The target was a helix-hairpin-helix DNA-binding motif class 1 domain-containing protein from Alteromonas lipolytica. Its site combined short helices with the neighbouring loops, and the binder was an antibody Fv.

Target sequence: MTLAMLGGFSQASADSLTMTDEVKQVASTEALLNINTASLEQLMALPGIGKSKAAAIIQYREAQGPFTSIDDLINVKGIGHKMLAKLTGAIEAR

Starting binder: VH: EVQLQESGPSLVKPSQTLSLTCSVTGDSVSSNSLSWIRKFPGNKLEYMGYILDGGSKYYHPSLKSRISITRDTSKNQHYLQLSSVTTEDTATYYCANVLGEYWGEGTLVTVSA VL: DIVLTQSPATLSVTPGDSVSLSCRASQSVEDFLHWYQQKSHESPRLLIKYASELESGIPSRFSGSGSGTDFTLSINSVETEDFGMYFCQQKYDKPFTFGGGTKLEIK

Folding the sequences together gives this model.
């Protein structure tokens, strides 16, 4: 049982996990970065994301509305398929 | 200005859990995003992981089964727990903001029987 | 893992000398290479970010260059407070890694 995760994970995300199948048991030690709410500093913590790409992500979501999936990052200037593959497993769009 | 300070026991026995606290103080502008780095004897640095504002986390793969990085935003404190320690976990432990601009003073933890 | 190899391991100089420290990555890290200084009994101090961007408050005698796999930290006219350890770090790919360090010492 992952200890501290219960406290940090109890805030809402558990609701979607209990709705359906075996997908539920993901209250793990790694929580993903939500690209729809992440600050410039948080985005810059991601591998290969500096100030320019982080600013571009924020500018895109402010202009076009929230990302509906992480795949939508391909529409952000400077983010190609190679970069998106590197970010898979570290980010989410909620 | 933001200040970071590590605290916890300086001696831990093998197989126990190493627990450290990083206290964040300073001006009203602060970040709840923090990382942990350790420096082994011999000047080898290892980036252990981070927790970001909003709760997202990253752990070094070699530590993933033993590490927990958490925080209590009401106390402006971050916590590192490393379970099942061995003498190879002897190091100076630092907390730092995720961009590496501010570091705590570091705390030496010795793992010894 | 991306290995960062720093050379030389030790560099002995007289204050006033100009020096260059090398960091070589085992694969391209683009410009996601950062430099830290750590003096005895102190915490690491960020000097250069993104290969060449000088961190605020760092003296202009420090500069960084390179991209891809080969990076250089230069110190123009070393001052007595510059002696200590220098580390490079990549944040291009996980796990994030540091080089083994270069010790800058007085001759």
């Amino acid at each position: 049982m992952t200890l501290a995760m219960l406290g940090g994970f109890s805030q809402a995300s558990a609701d979607s996990l209990t709705m359906t199948d075996e997908v539920k048991q993901v209250a793990s030690t790694e929580a993903l970065l939500n690209i729809n709410t992440a600050s410039l500093e948080q985005l810059m913590a991601l591998p290969g994301i500096g100030k320019s790409k982080a600013a571009a992500i924020i500018q895109y979501r402010e202009a076009q509305g929230p990302f509906t999936s992480i795949d939508d990052l391909i529409n952000v200037k400077g983010i190609g398929h190679k970069m998106l593959a590197k970010l898979t497993g570290a980010i989410e769009a909620r | 200005e933001v200040q970071l300070q590590e605290s916890g026991p300086s001696l831990v026995k093998p197989s126990q859990t190493l627990s450290l606290t990083c206290s964040v103080t300073g001006d009203s502008v602060s970040s709840n995003s923090l990382s942990w780095i350790r420096k082994f004897p011999g000047n080898k640095l290892e980036y252990m992981g981070y927790i970001l504002d909003g709760g997202s986390k990253y752990y070094h793969p070699s530590l993933k089964s033993r590490i927990s990085i958490t925080r209590d935003t009401s106390k402006n404190q971050h916590y590192l727990q490393l379970s099942s320690v061995t003498t190879e976990d002897t190091a100076t432990y630092y907390c730092a903001n995720v961009l590496g601009e501010y570091w705590g003073e570091g705390t030496l933890v010795t793992v010894s029987a | 893992d991306i290995v960062l190899t720093q050379s030389p391991a030790t560099l002995s100089v007289t204050p006033g000398d100009s020096v260059s420290l090398s960091c070589r990555a085992s694969q391209s890290v683009e410009d996601f290479l950062h430099w830290y200084q750590q003096k005895s009994h102190e915490s690491p101090r960020l000097l250069i970010k993104y290969a060449s961007e000088l961190e605020s408050g760092i003296p202009s005698r420090f500069s960084g260059s390179g991209s891809g796999t080969d990076f250089t930290l230069s110190i123009n006219s070393v001052e007595t407070e510059d002696f200590g350890m220098y580390f490079c770090q990549q944040k291009y790919d996980k796990p994030f890694t540091f080089g083994g360090g270069t010790k800058l010492e007085i001759k």

Nothing was assayed: all structures and effects on binding were predicted by a model. Binder residues carry H: or L: for the heavy or light chain, numbered sequentially along each, and target residues have no prefix. Each candidate was made from and compared with the template, the best design so far, and its edits were carried forward only where stated.

The first candidate, with alanine in place of H:Ser56 in CDR-H2, was predicted to grip the target more tightly. Both side chains rested against Leu32 and Leu33, although the binder's position shifted. Dropping the hydroxyl probably suited these two nonpolar neighbours. This became the template.

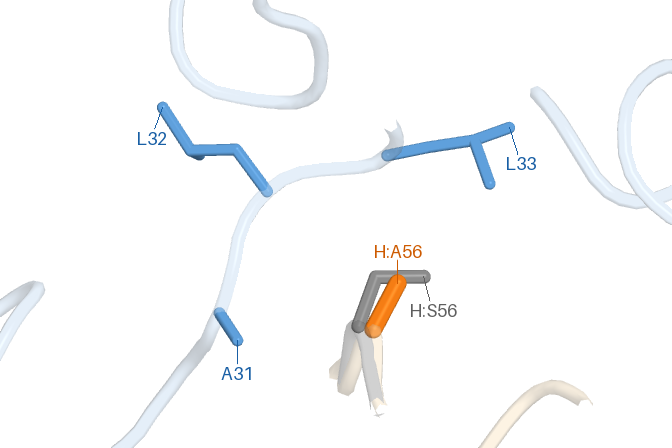
Alanine in place of H:Ser56 beside Ala31, Leu32 and Leu33, with the old side chain gray, the new one orange and target residues blue. Only one of the repeated predictions is pictured each time, with dashes for its possible hydrogen bonds; only those that persist from model to model count as bonds in the text.

With valine in place of L:Tyr92 and tyrosine in place of L:Asp93, both in CDR-L3, the binder was modelled to bind worse. Both positions still touched Lys86, but L:Val92 lacked the tyrosine's hydrogen bonds to Lys86 and the Gly48 backbone. The binder moved, and a new salt bridge from L:Glu30 to Lys86 apparently did not compensate.

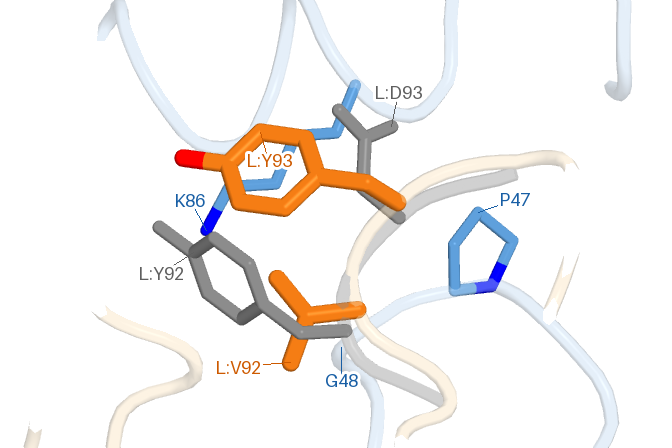
Valine in place of L:Tyr92 and tyrosine in place of L:Asp93 near Pro47, Gly48 and Lys86, with the old binder laid onto the new pose.

For arginine in place of H:Val98 in CDR-H3, together with serine in place of L:Tyr92, predicted binding deteriorated sharply. The valine had sat against Ala45, and the tyrosine had held Gly48 and Lys86, but the candidate could not be placed reliably. Crowding by the long arginine or loss of the tyrosine's contacts could have been responsible.

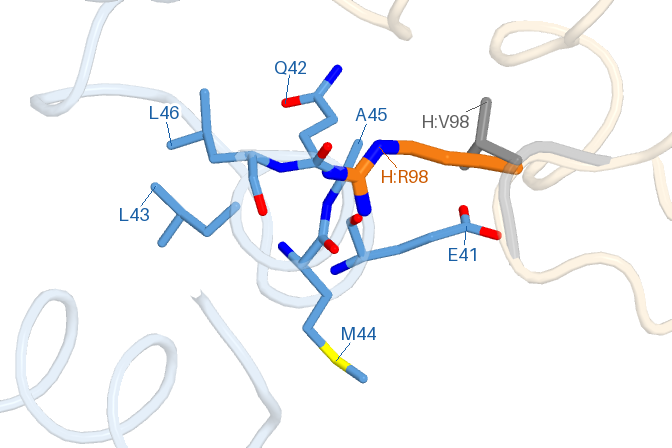
Arginine in place of H:Val98 near target residues Glu41 to Leu46, laid onto the earlier pose.

Valine in place of H:Tyr58 in CDR-H2 was expected to make binding weaker. The tyrosine had no consistent target contact, and the valine only grazed Ala90. However, the binder resettled, gaining hydrogen bonds to the backbones of Ala31 and Lys86 while H:Tyr50 left Ala45 and both H:Leu52 and H:Asp53 left Gln42. The tyrosine may have helped position its loop.

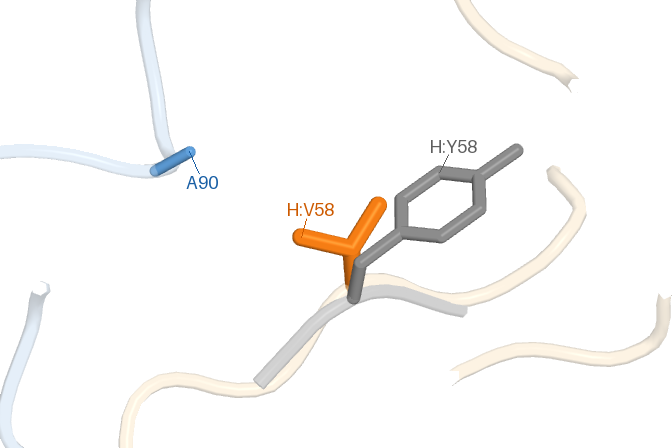
Valine in place of H:Tyr58 near Ala90, with the old binder laid onto the new pose.

Edited with glycine in place of L:Phe32 in CDR-L1, the binder was predicted to bind less strongly. The ring had covered Gly48, Ile49 and Gly50, whereas glycine made no lasting contact. L:Tyr92 gained contact with Gly48 but lost a hydrogen bond to Lys86. Removing the whole side chain probably left this glycine-rich turn poorly covered.

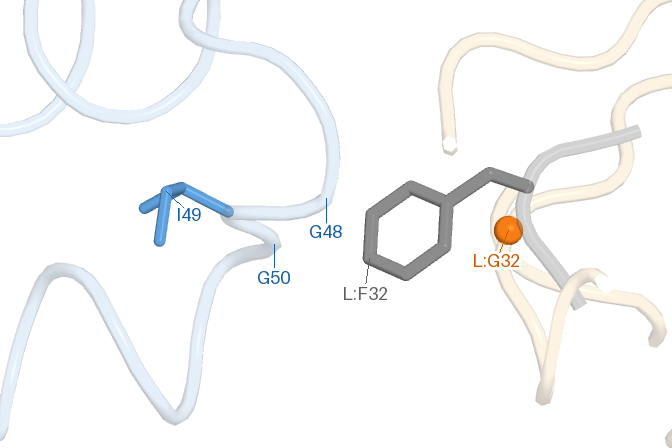
Glycine in place of L:Phe32 beside Gly48, Ile49 and Gly50.

Introducing threonine in place of H:Tyr50 and tyrosine in place of H:Gly55, both in CDR-H2, impaired computed binding. The shorter threonine no longer reached Ala45, and the new tyrosine only brushed Glu30 and Ala31, adding little to the glycine's faint contact. As the binder shifted, H:Lys57 met Glu30 and H:Asp53 lost its hydrogen bond to Gln42. Neither edit could be blamed separately.

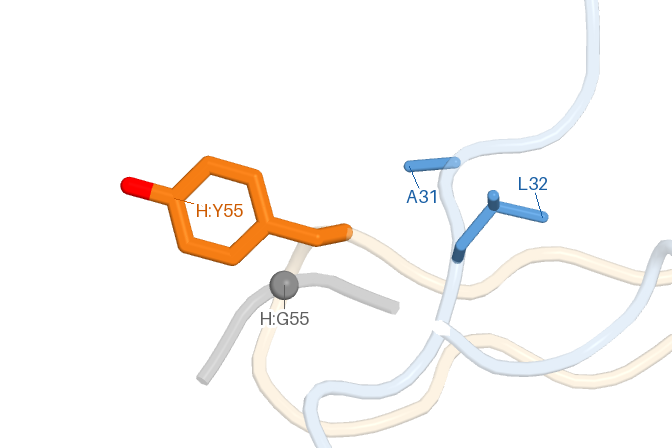
Tyrosine in place of H:Gly55 near Ala31 and Leu32.

The form with tryptophan in place of L:Tyr50 in CDR-L2 and tyrosine in place of L:Asp93 was predicted to grip far less tightly. The original residues had lain against Met44 and Gly50, and against Lys86, respectively. No dependable complex emerged. Both edits added bulk, and the second also removed a negative charge beside a lysine, so the cause remained open.

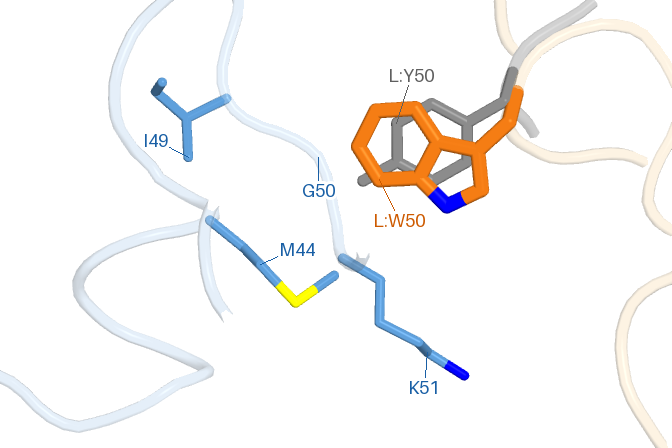
Tryptophan in place of L:Tyr50 beside Met44, Ile49, Gly50 and Lys51.

With phenylalanine in place of H:Tyr58 and tryptophan in place of L:Phe96 in CDR-L3, the binder was modelled to bind much worse. H:Tyr58 had made no regular contact, while L:Phe96 had leaned on Pro47, a common pairing of aromatic and proline rings. The binding arrangement became uncertain, and this candidate alone could not separate the lost hydroxyl from the enlarged ring.

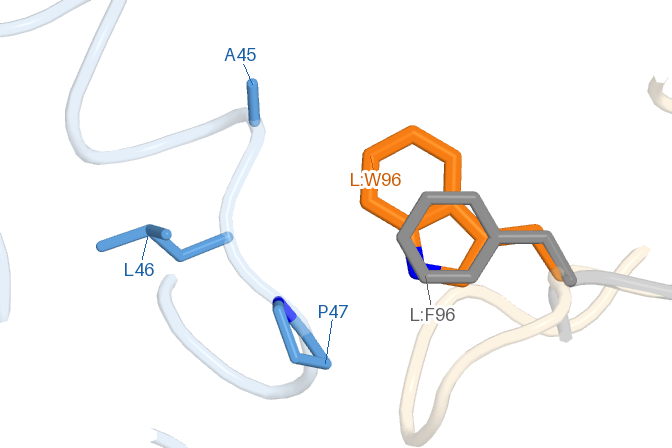
Tryptophan in place of L:Phe96 near Ala45, Leu46 and Pro47, laid onto the earlier pose.

For tyrosine in place of H:Leu52 in CDR-H2, paired with phenylalanine in place of L:Tyr92, predicted binding fell steeply. The leucine had nestled among Leu33, Gln42 and Ala45, where a rigid ring might not fit. Phenylalanine, meanwhile, had no hydroxyl to offer Lys86. Without a trustworthy placement, neither explanation could be confirmed.

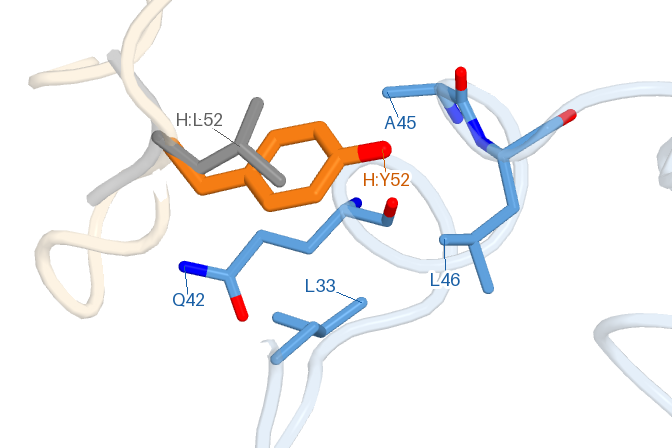
Tyrosine in place of H:Leu52 near Leu33, Gln42, Ala45 and Leu46, laid onto the earlier pose.

Tryptophan in place of L:Phe96, this time alone, was expected to make binding far weaker. The phenylalanine's contact with Pro47 gave way to an unresolved interface, suggesting that the double ring was too large there. This edit was enough to account for the earlier result with phenylalanine in place of H:Tyr58.

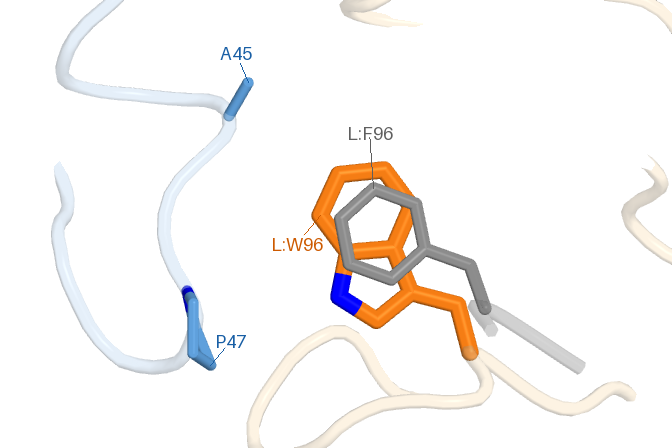
Tryptophan in place of L:Phe96 beside Ala45 and Pro47.

Given asparagine in place of H:Leu52, the binder was predicted to bind much less strongly. No reliable arrangement replaced the leucine's contacts with Leu33, Gln42 and Ala45. Asparagine is close to leucine in size but polar, so this spot probably needed a hydrophobic side chain.

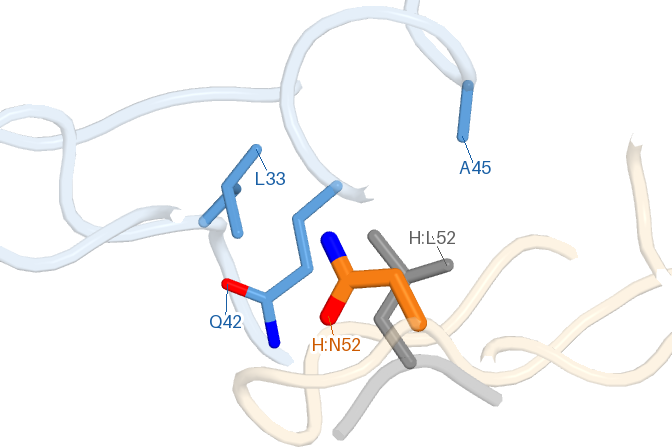
Asparagine in place of H:Leu52 near Leu33, Gln42 and Ala45, laid onto the earlier pose.

When introduced alone, proline in place of L:Asp93 severely impaired modelled binding. The aspartate had touched Lys86, and the candidate could not be positioned with any certainty. Proline restricts the backbone and lacks an amide hydrogen, so it may have distorted the stretch of CDR-L3 that hydrogen-bonded to Gly48.

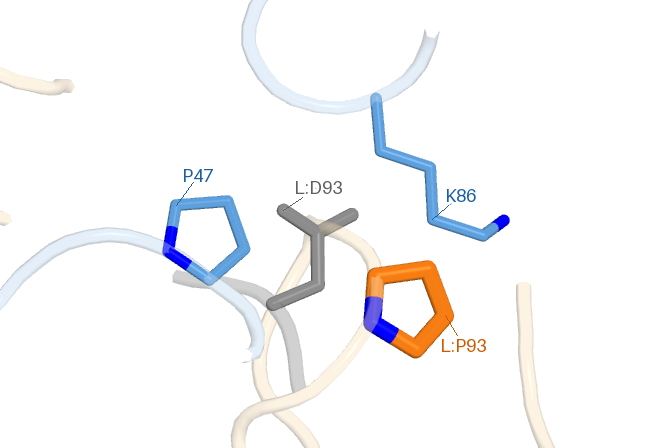
Proline in place of L:Asp93 beside Pro47 and Lys86.

The form with histidine in place of H:Ser31 in CDR-H1 was predicted to grip about as tightly as the template. The serine's hydrogen bond to Glu41 disappeared, and histidine found no stable partner. That bond apparently contributed little, and the serine stayed.

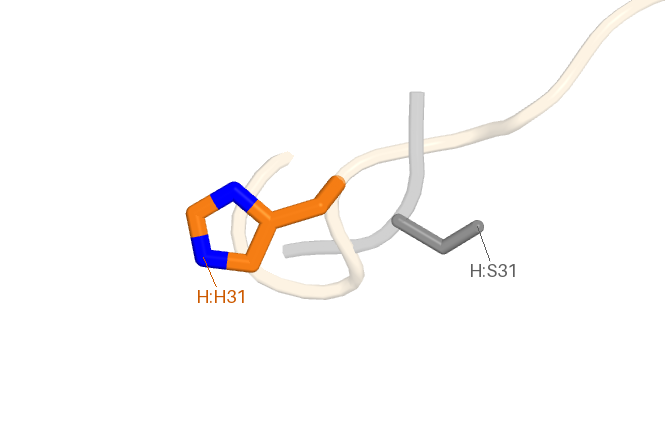
Histidine in place of H:Ser31, with the old binder laid onto the new pose and no target residue close enough to draw.

With glutamine in place of L:Phe32, the binder was modelled to bind better. Glutamine kept the contact with Gly48 and gave up Ile49 and Gly50, while L:Glu53 gained a salt bridge to Lys51. Taken with the glycine result, this suggested that the position needed a side chain reaching the turn, though not a ring. The candidate became the template.

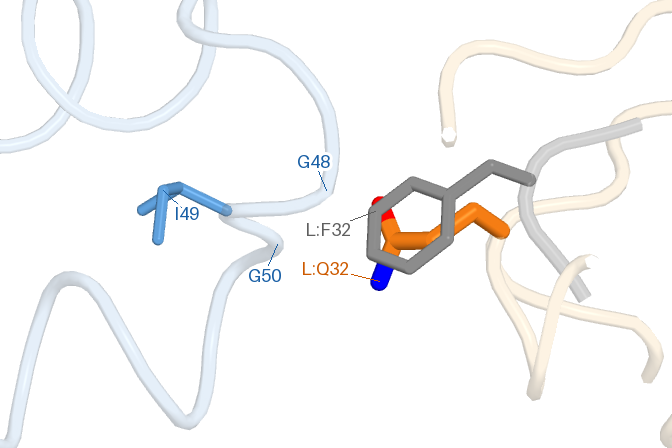
Glutamine in place of L:Phe32 beside Gly48, Ile49 and Gly50.

For aspartate in place of L:Tyr92 and arginine in place of L:Lys94, both in CDR-L3, predicted binding improved. In this template the tyrosine had merely rested against Lys86. Aspartate formed a salt bridge and, through its backbone, a hydrogen bond with that lysine, while keeping the backbone bond to Gly48. Arginine lay against Pro47 as lysine had. Charge pairing was a plausible cause, although neither edit was tried alone. Both entered the template.

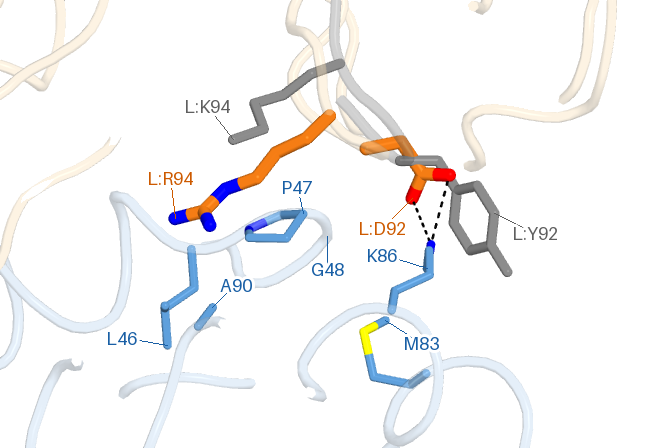
Aspartate in place of L:Tyr92 and arginine in place of L:Lys94 near Pro47, Gly48, Met83, Lys86 and Ala90.

Tyrosine in place of L:Phe96 was expected to leave binding about the same. The ring stayed on Pro47, and its hydroxyl added a hydrogen bond to the Ala45 backbone, perhaps only repaying the cost of shedding water. Unlike tryptophan, a second single-ring residue seemed to fit. Phenylalanine was retained.

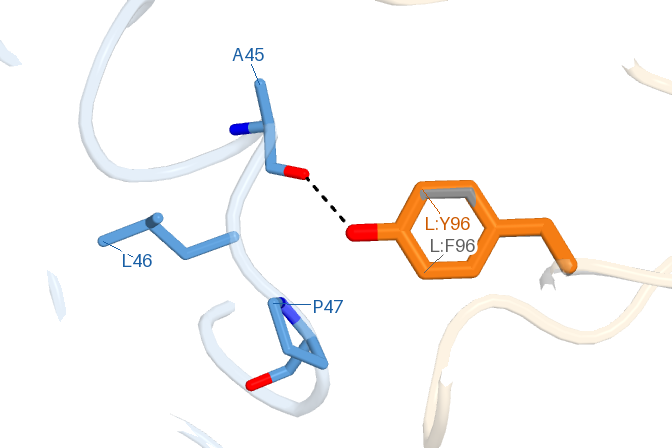
Tyrosine in place of L:Phe96 beside Ala45, Leu46 and Pro47.

Edited with tryptophan in place of H:Tyr58 and glycine in place of L:Arg94, the binder was predicted to bind far less strongly. Neither aromatic residue held the target consistently, and glycine kept only a trace of the arginine's contact with Pro47. The binder shifted, bringing H:Ala56 against Leu32. Uncovering the proline may have been costly, but the tryptophan could also have contributed.

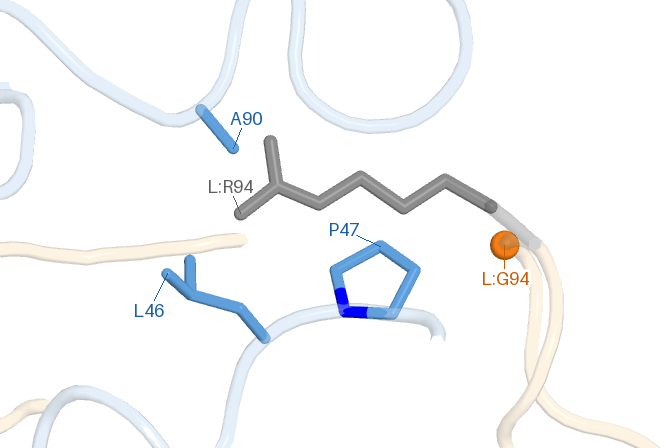
Glycine in place of L:Arg94 near Leu46, Pro47 and Ala90.

Introducing arginine in place of H:Tyr59 in CDR-H2 and serine in place of L:Asp93 improved computed binding. The tyrosine had only lain against Glu30, whereas arginine formed a salt bridge with it and also touched Thr29. Serine traded the aspartate's contact with Lys86 for light brushes with Pro47 and Lys86. The new charge pair offered a likely explanation, though the edits were not separated. Both were kept.

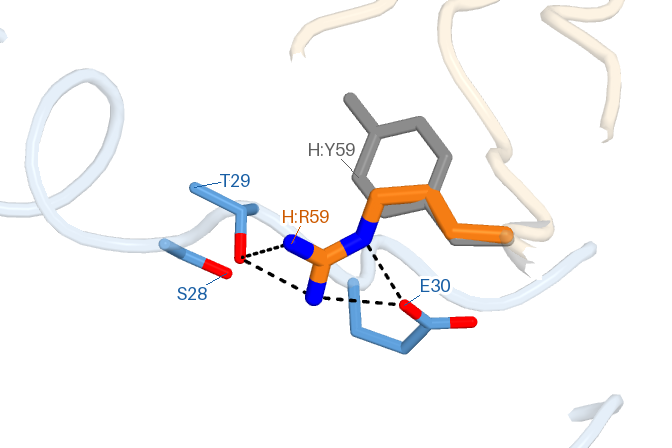
Arginine in place of H:Tyr59 beside Ser28, Thr29 and Glu30.

That candidate was the best overall, predicted to bind far better than the starting design and with a confidently modelled interface. It carried H:Ala56, H:Arg59, L:Gln32, L:Asp92, L:Ser93 and L:Arg94.

Final binder: VH: EVQLQESGPSLVKPSQTLSLTCSVTGDSVSSNSLSWIRKFPGNKLEYMGYILDGGAKYRHPSLKSRISITRDTSKNQHYLQLSSVTTEDTATYYCANVLGEYWGEGTLVTVSA VL: DIVLTQSPATLSVTPGDSVSLSCRASQSVEDQLHWYQQKSHESPRLLIKYASELESGIPSRFSGSGSGTDFTLSINSVETEDFGMYFCQQKDSRPFTFGGGTKLEIK

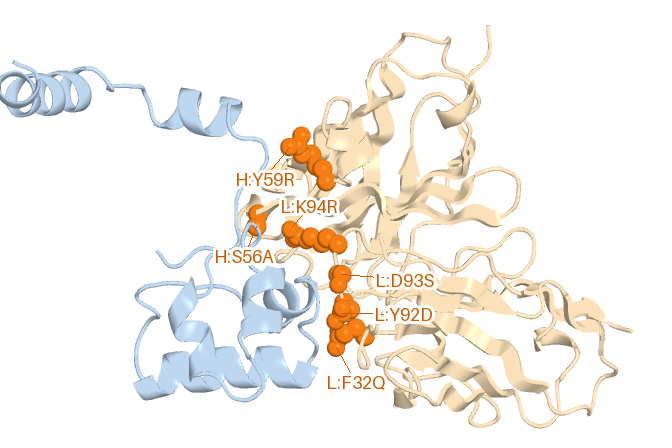
The whole final complex, with the target pale blue, the binder pale orange and side chains that differ from the start as orange spheres.

The predictions favored a closely fitted, largely nonpolar centre. Leucine at H:52 and alanine at H:56 suited the patch around Leu33, while H:Tyr50, H:Val98, H:Leu99 and L:Tyr50 covered Glu41, Met44 and Ala45 between them. Pro47 was best served by a single aromatic ring at L:96 and a long side chain at L:94. Gly48 took glutamine at L:32 and backbone hydrogen bonds from L:91 and L:92.

Around that centre, the favored designs paired opposite charges: H:Arg59 with Glu30, L:Asp92 with Lys86, L:Glu53 with Lys51 and L:Glu30 with Lys53. The predictions argued against tryptophan at L:96, asparagine at H:52, proline at L:93, glycine at L:32 and valine at H:58, where tyrosine seemed to matter even without a steady target contact.